# Tuning a nanobody against an AMP-binding enzyme domain

A phenylalanine on a strand is the only aromatic residue in this site, which belongs to a bacterial AMP-binding enzyme C-terminal domain-containing protein. Nothing was assayed: all structures and effects on binding are a model's predictions.

Target sequence: MVISGGFNVYPREVEEVLWSHPAVQDCAVVGVPDEKWGEALKAVVELKPGRSVEPAELIALCRERLGGVKTPKSVEFWEALPRSPAGKVKRREIRERYWAGRERSI

Starting nanobody: QVQLQESGGGLVQPGGSLRLSCAASGFTFSWHNMYWVRQAPEKGLEWVSTIYAEDGNTYYKDSVKGRFTVSRDNAKNTLYLQMNSLKPEDAAQYYCAKIVEYFAWTGETRYSRGQGTQVTVSS

In silico complex, binder last:
Amino acid sequence: MVISGGFNVYPREVEEVLWSHPAVQDCAVVGVPDEKWGEALKAVVELKPGRSVEPAELIALCRERLGGVKTPKSVEFWEALPRSPAGKVKRREIRERYWAGRERSI
Amino acid sequence: QVQLQESGGGLVQPGGSLRLSCAASGFTFSWHNMYWVRQAPEKGLEWVSTIYAEDGNTYYKDSVKGRFTVSRDNAKNTLYLQMNSLKPEDAAQYYCAKIVEYFAWTGETRYSRGQGTQVTVSS
């Protein structure tokens, strides 16, 4: 659960919408540091081989399906997401990339 | 590690032409939409052109439509910008770029880009 703009947002709900896009291999939705809001919702997206998508299209999809409050404030593309041996995306490791050195920013 | 290296800039007179090149490595070039962006002194980064990976469709800032042509050679991992009928307003540092991050509430885009190549247009 991530608090965004005073609302509870469950990352899985947003991730399921993003997974529905044909270009998306996998994704993780995490809270990241933001100078204006303290914390903002970010979608970190791995694309399928040979597929592409403009990030604004992913944002528009989330806004249409979930409404503005649950829509990520940013999209970032990674070549590959970190995964456990069981194949699950390591959301904590992704989150840590953005929070390193900001211990009390939650 | 994404590496992009621009070349082909120089000094031209108004109405002249230049062809910019960008050598790409460290990622699968043929899978990614590619962008040309530019920055004039004391100005922000300005989008110029896009070429899509999947269909090869091209898009241009209005002020350059009909004068600039973006193209790619996936076998050579190279992006090109043909610039014709250059105007003083086109003078800038030109960067080959790949989108890294998009900020939905501002519309701002963060790019991975090279060192750039300078285009100077003088009478």

Numbering is sequential along each chain, not by an antibody scheme. Each variant is made from and compared with the working design, the best so far.

## 1. W31F/Y102I

Problem: Binder Trp31, in CDR1, rests on target Pro49 and Gly50. Binder Tyr102, in CDR3, covers target Pro55, Ala56 and Ile59 and pairs backbones with Val75. What would you expect W31F/Y102I to do to binding?

Solution: Probably weaken it greatly. No reliable pose emerges. Smaller side chains may cover less surface, but neither mutation can be singled out.

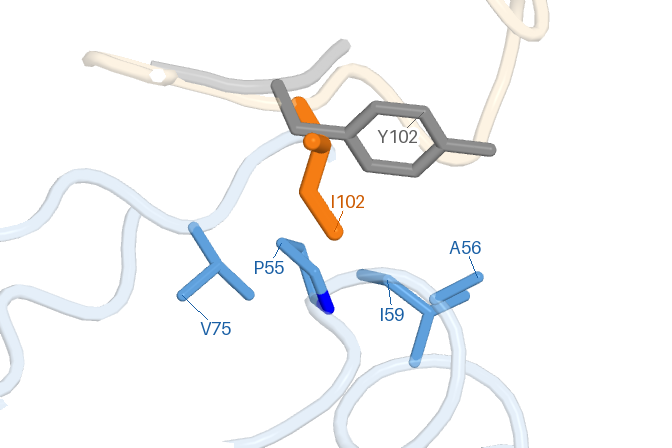
Y102I, old side chain gray and new orange, with target Pro55, Ala56, Ile59 and Val75 in blue. Each close-up shows one of several predicted models, with close polar atoms joined by dashes; a bond that most other predictions lack is treated as absent in the text.

## 2. A104L

Problem: CDR3's Ala104 touches target Ile59 and Lys73, pairing backbones with the latter. Up, down or flat: predicted binding after A104L?

Solution: Down, with the pose uncertain. Leucine may be too bulky where the backbones meet.

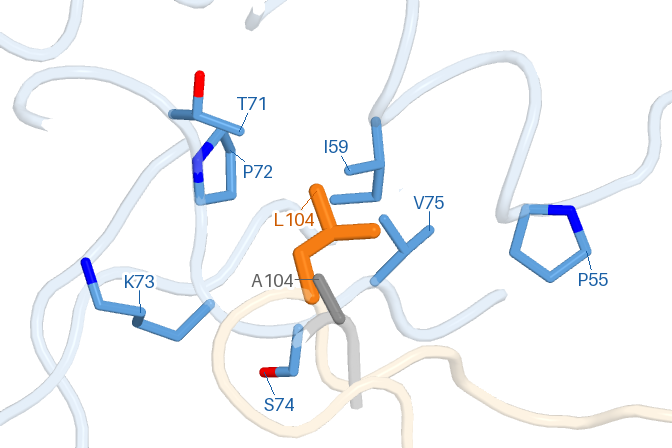
A104L, laid onto the working design's pose, near target Ile59 and Lys73.

## 3. E54D/E101D

Problem: Binder Glu54, in CDR2, salt-bridges target Arg51 and hydrogen-bonds Ser52's backbone. CDR3's Glu101 bridges target Lys42, beside like-charged Glu76. With E54D/E101D, is binding predicted to drop?

Solution: Yes, steeply, and the binder cannot be placed reliably. Aspartate keeps the charge but may fall short of one or both partners.

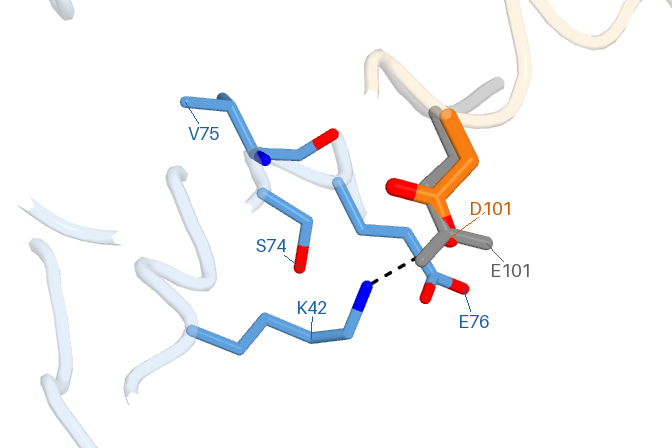
E101D with target Lys42 and Glu76.

## 4. W31D/F103Y

Problem: Binder Trp31 lies against target Pro49 and Gly50, and CDR3's Phe103 against target Ser74. Is predicted binding preserved in W31D/F103Y?

Solution: No, it is reduced. Without a dependable pose, the contacts cannot explain why.

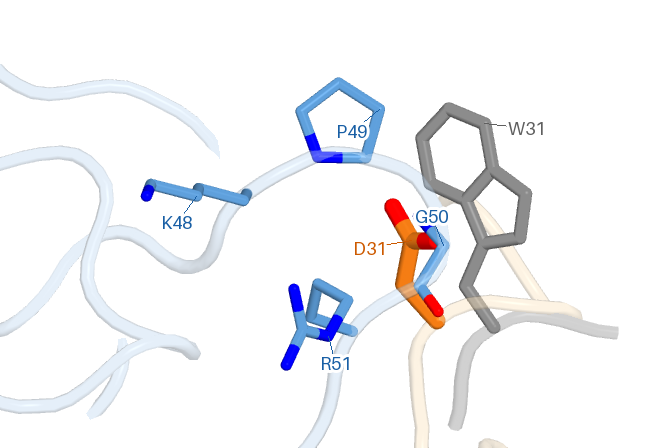
W31D beside target Pro49 and Gly50.

## 5. W31R/V100R

Problem: Binder Trp31 meets target Pro49 and Gly50, while CDR3's Val100 touches target Glu76 and pairs backbones with Phe77. How should W31R/V100R affect binding?

Solution: It probably weakens it severely, and no clear pose remains. Either long, charged arginine might be hard to accommodate.

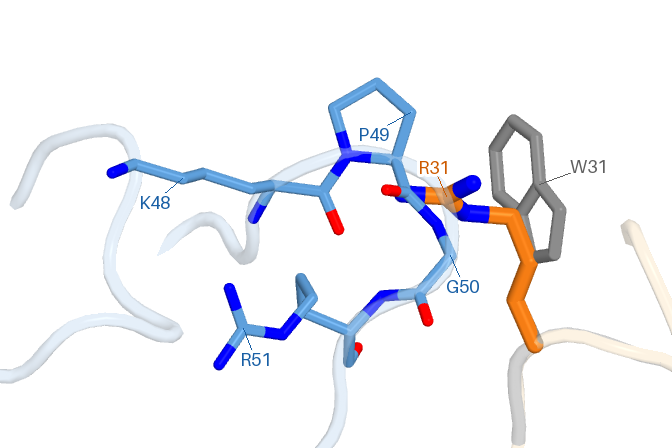
W31R, overlaid on the working design's pose, near target Lys48, Pro49 and Arg51.

## 6. Y35T

Problem: CDR1's Tyr35 hydrogen-bonds target Glu54. Does modelled binding rise, fall or hold after Y35T?

Solution: It falls sharply, leaving the placement uncertain. Threonine keeps a hydroxyl but is probably too short to reach the carboxylate.

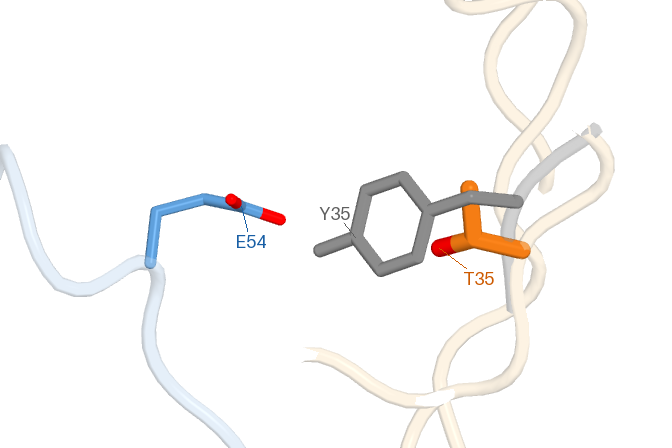
Y35T with target Glu54.

## 7. F103E/W105Q

Problem: In CDR3, Phe103 contacts target Ser74 and Trp105 contacts target Lys73. Assume F103E/W105Q is introduced. Is binding predicted to drop?

Solution: Yes, it is, and the pose is unresolved. Trading both aromatic side chains for polar ones may sacrifice packing.

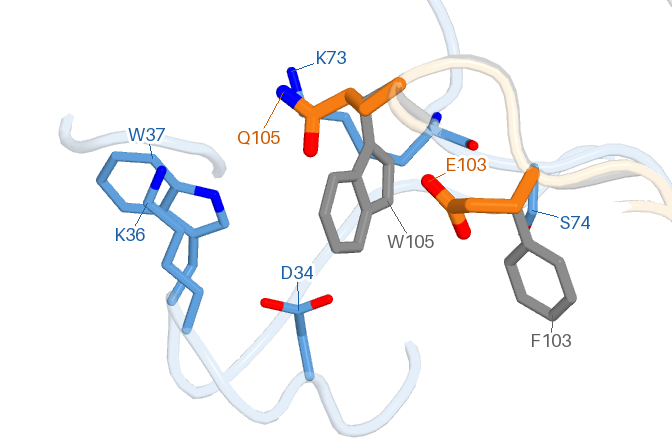
F103E/W105Q near target Trp37, Lys73 and Ser74.

## 8. Y35K

Problem: Binder Tyr35 offers its hydroxyl to target Glu54. Is predicted binding preserved in Y35K?

Solution: Preserved and improved. Lys35 forms a salt bridge with that glutamate, apparently combining sufficient reach with complementary charge. Y35K enters the working design.

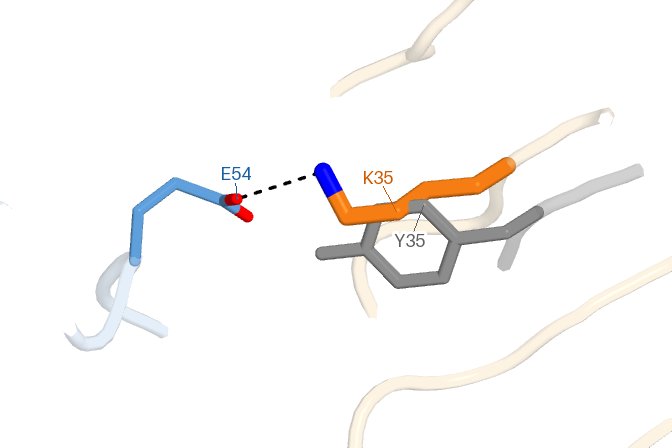
Y35K with target Glu54.

## 9. E54G/Y102H

Problem: Binder Glu54 engages target Arg51 and Ser52; binder Tyr102 meets target Pro55, Ala56, Ile59 and Val75. What do you expect E54G/Y102H to do to binding?

Solution: Probably weaken it greatly. No trustworthy pose appears. Glycine cannot form the salt bridge, and histidine may suit the nonpolar helical patch poorly; either could be responsible.

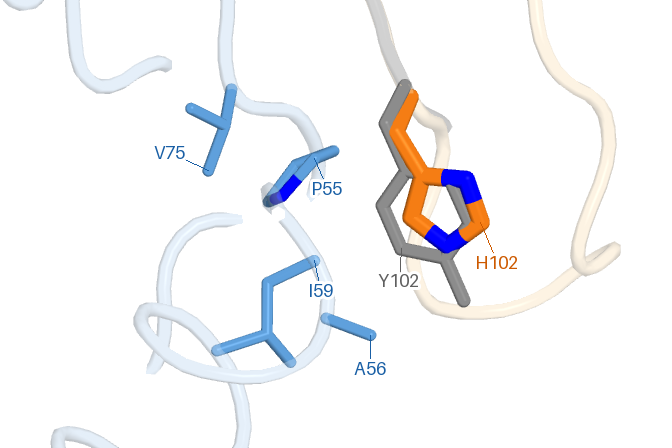
Y102H with target Pro55, Ala56, Ile59 and Val75.

## 10. V100I/E101Y

Problem: Binder Val100 pairs backbones with target Phe77, and binder Glu101 bridges target Lys42 beside Glu76. Up, down or flat: computed binding after V100I/E101Y?

Solution: Far down, without a settled pose. Losing the salt bridge or adding bulk may outweigh any relief from repulsion between the glutamates.

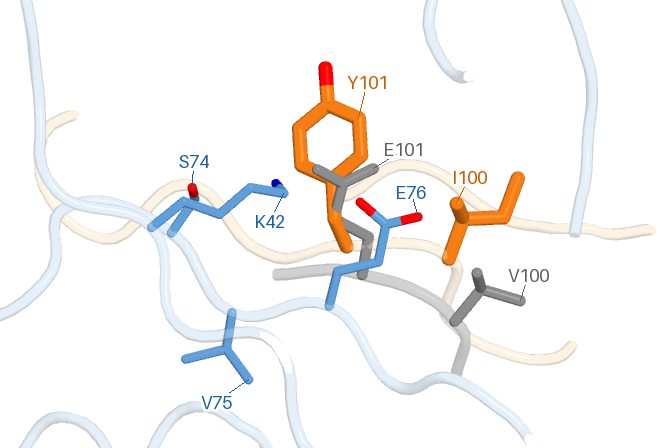
V100I/E101Y near target Lys42 and Glu76.

## 11. E54R/A104E

Problem: Binder Glu54 bonds with target Arg51 and Ser52; binder Ala104 meets target Ile59 and Lys73's backbone. Is binding predicted to drop with E54R/A104E?

Solution: Yes, heavily. Glu104 keeps the backbone bond and gains a salt bridge to target Arg63, while binder Trp105 reaches target Trp37. However, Arg54 puts positive charge beside target Arg51, which plausibly outweighs those gains.

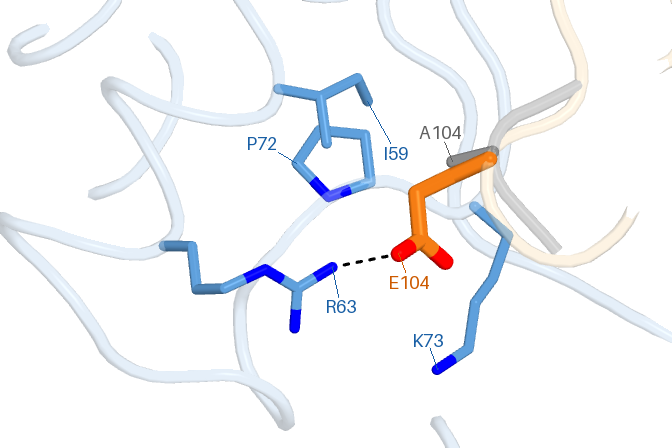
A104E with target Ile59, Arg63 and Lys73.

## 12. W31D/N33H

Problem: In CDR1, Trp31 rests on target Pro49 and Gly50, and Asn33 hydrogen-bonds target Ser52 and Glu54. Does W31D/N33H preserve predicted binding?

Solution: No, it is greatly reduced. Asp31 bonds to target Gly50's backbone, His33 lies against target Ser52, Val53 and Glu54, and binder Glu54 stops packing against target Arg51. Histidine may compensate poorly for asparagine's lost hydrogen bonds, though its effect is not isolated.

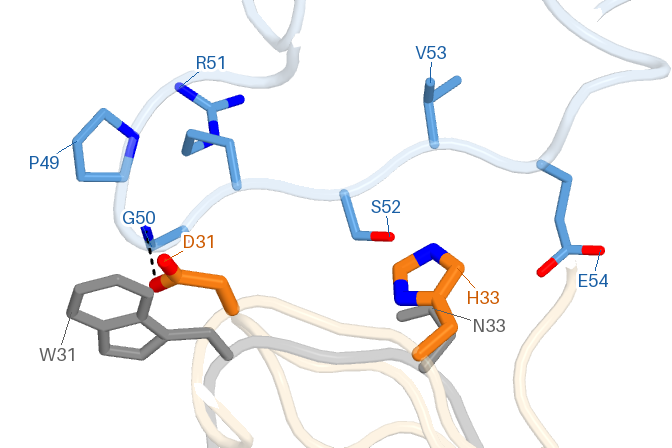
W31D/N33H along the target loop from Pro49 to Glu54.

## 13. Y52K/A53G

Problem: In CDR2, Tyr52 leans on target Glu54 and Ala53 grazes target Ser52. What should Y52K/A53G do to binding, if anything?

Solution: Probably weaken it. Lys52 hardly reaches target Glu54 and Gly53 only brushes target Ser52, although binder His32 gains a hydrogen bond to target Glu79. Lost ring packing or a looser loop could explain the decline.

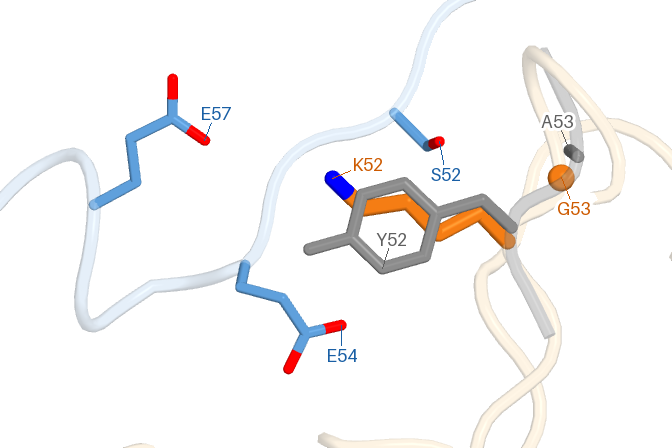
Y52K/A53G near target Ser52 and Glu54.

## 14. N33F/F103W

Problem: Binder Asn33 hydrogen-bonds target Ser52 and Glu54; binder Phe103 touches target Ser74. Up, down or flat: predicted binding after N33F/F103W?

Solution: Far up, and both mutations join the working design. Phe33 lies on target Ser52 and Val53, while Trp103 stays against target Ser74. Binder Trp31 trades packing on target Gly50 for a backbone bond, binder Tyr52 shifts from target Glu54 to Ser52, and binder His32 bonds to target Glu79. The target loop may fit more snugly, but this variant cannot divide the credit.

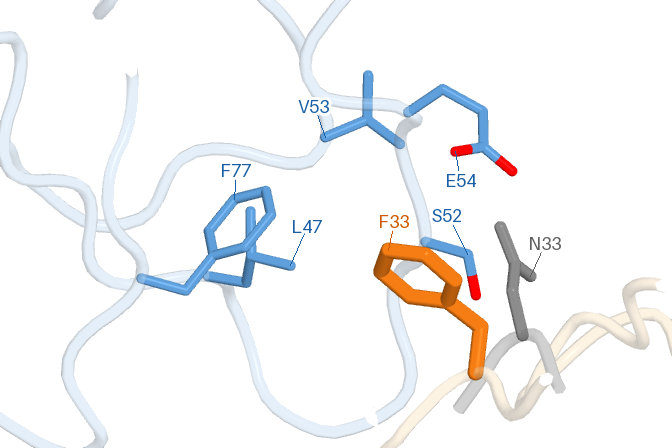
N33F with target Leu47, Ser52, Val53 and Phe77.

## 15. W31D

Problem: Binder Trp31 now touches target Pro49 and pairs backbones with Gly50. Assume W31D is introduced. Is binding predicted to drop?

Solution: No, it is predicted to stay about level. Asp31 retains both contacts and adds packing and a hydrogen bond at target Gly50, perhaps offsetting the lost ring. The working design keeps Trp31.

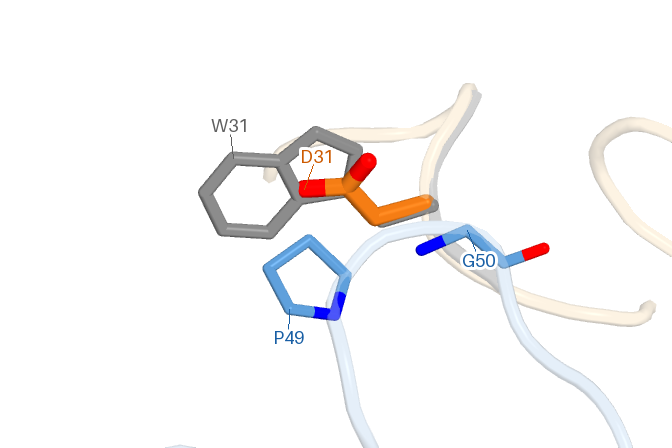
W31D with target Pro49 and Gly50.

## 16. F33N

Problem: Binder Phe33 covers target Ser52 and Val53. Is modelled binding preserved in the F33N reversion?

Solution: No, it is much reduced. Asn33 regains its hydrogen bonds to target Ser52 and Glu54, and binder Trp31, His32 and Tyr52 revert to their earlier contacts. Because Trp103 remains, this isolates Phe33 as important, probably through nonpolar packing and the positioning of its neighbours.

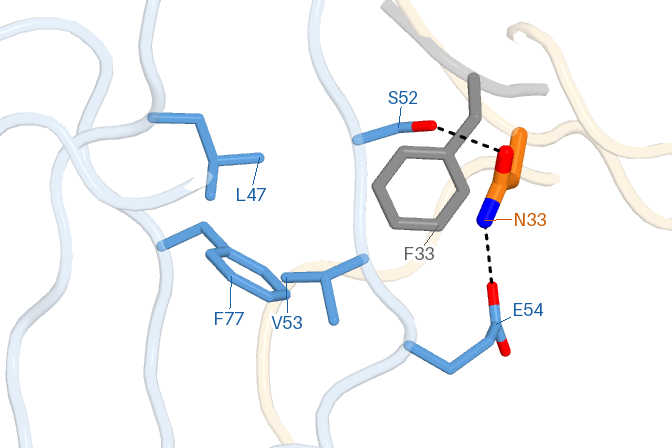
F33N with target Ser52, Val53 and Glu54.

## 17. W31I

Problem: Binder Trp31 contacts target Pro49 and Gly50's backbone. How would you expect binding to respond to W31I?

Solution: It probably weakens. Ile31 keeps both contacts, but binder Phe33 loses touch with target Val53. Isoleucine may nudge the loop while offering neither tryptophan's broad face nor aspartate's extra hydrogen bond.

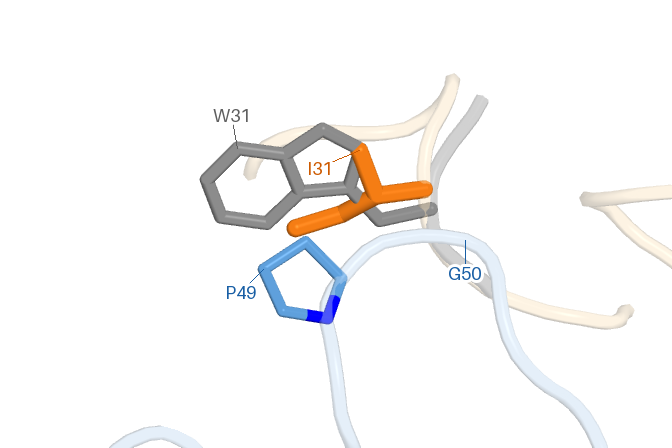
W31I with target Pro49 and Gly50.

## 18. W31D/F33H

Problem: Binder Trp31 meets target Pro49 and Gly50; binder Phe33 meets target Ser52 and Val53. Does predicted binding rise, fall or hold after W31D/F33H?

Solution: It falls sharply. Asp31 still contacts both partners, though the backbone pairing disappears. His33 touches target Ser52, Val53 and Glu54 and hydrogen-bonds the serine, but binder Tyr52 and Ala53 lose their contacts with that serine. Since W31D alone is about neutral, the more polar ring at position 33 is the likelier cause.

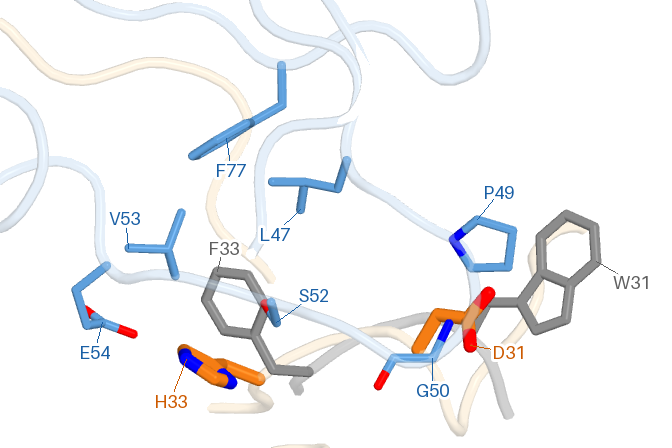
W31D/F33H with target Pro49, Gly50, Ser52 and Val53.

## What this target wants

The best design is variant 14, carrying N33F/Y35K/F103W, and it is predicted to bind far better than the start.

Final sequence: QVQLQESGGGLVQPGGSLRLSCAASGFTFSWHFMKWVRQAPEKGLEWVSTIYAEDGNTYYKDSVKGRFTVSRDNAKNTLYLQMNSLKPEDAAQYYCAKIVEYWAWTGETRYSRGQGTQVTVSS

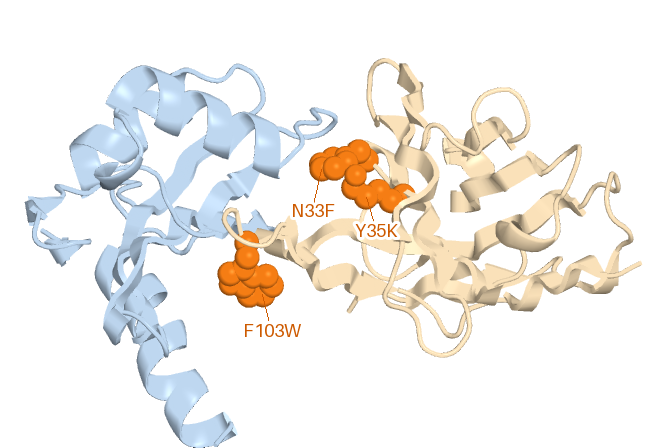
The final complex, target pale blue and binder pale orange, with the N33F/Y35K/F103W side chains as orange spheres.

The predictions most clearly favor a nonpolar ring at binder position 33, against target Ser52 and Val53, and a long, positive side chain at 35, facing target Glu54. Alongside Phe33, position 31 accepts tryptophan or aspartate. Trp103 is compatible, but its own contribution is unproven.

They also favor preserving CDR3's backbone bonds from positions 100, 102 and 104 to target Phe77, Val75 and Lys73, with a small residue at 104. Paired mutations suggest, less firmly, keeping binder Tyr52 and Tyr102 for packing, and binder Glu54 and Glu101 opposite target Arg51 and Lys42.

The predictions argue against isoleucine at binder position 31, asparagine or histidine at 33, threonine at 35, leucine at 104, and probably positive charge beside target Arg51.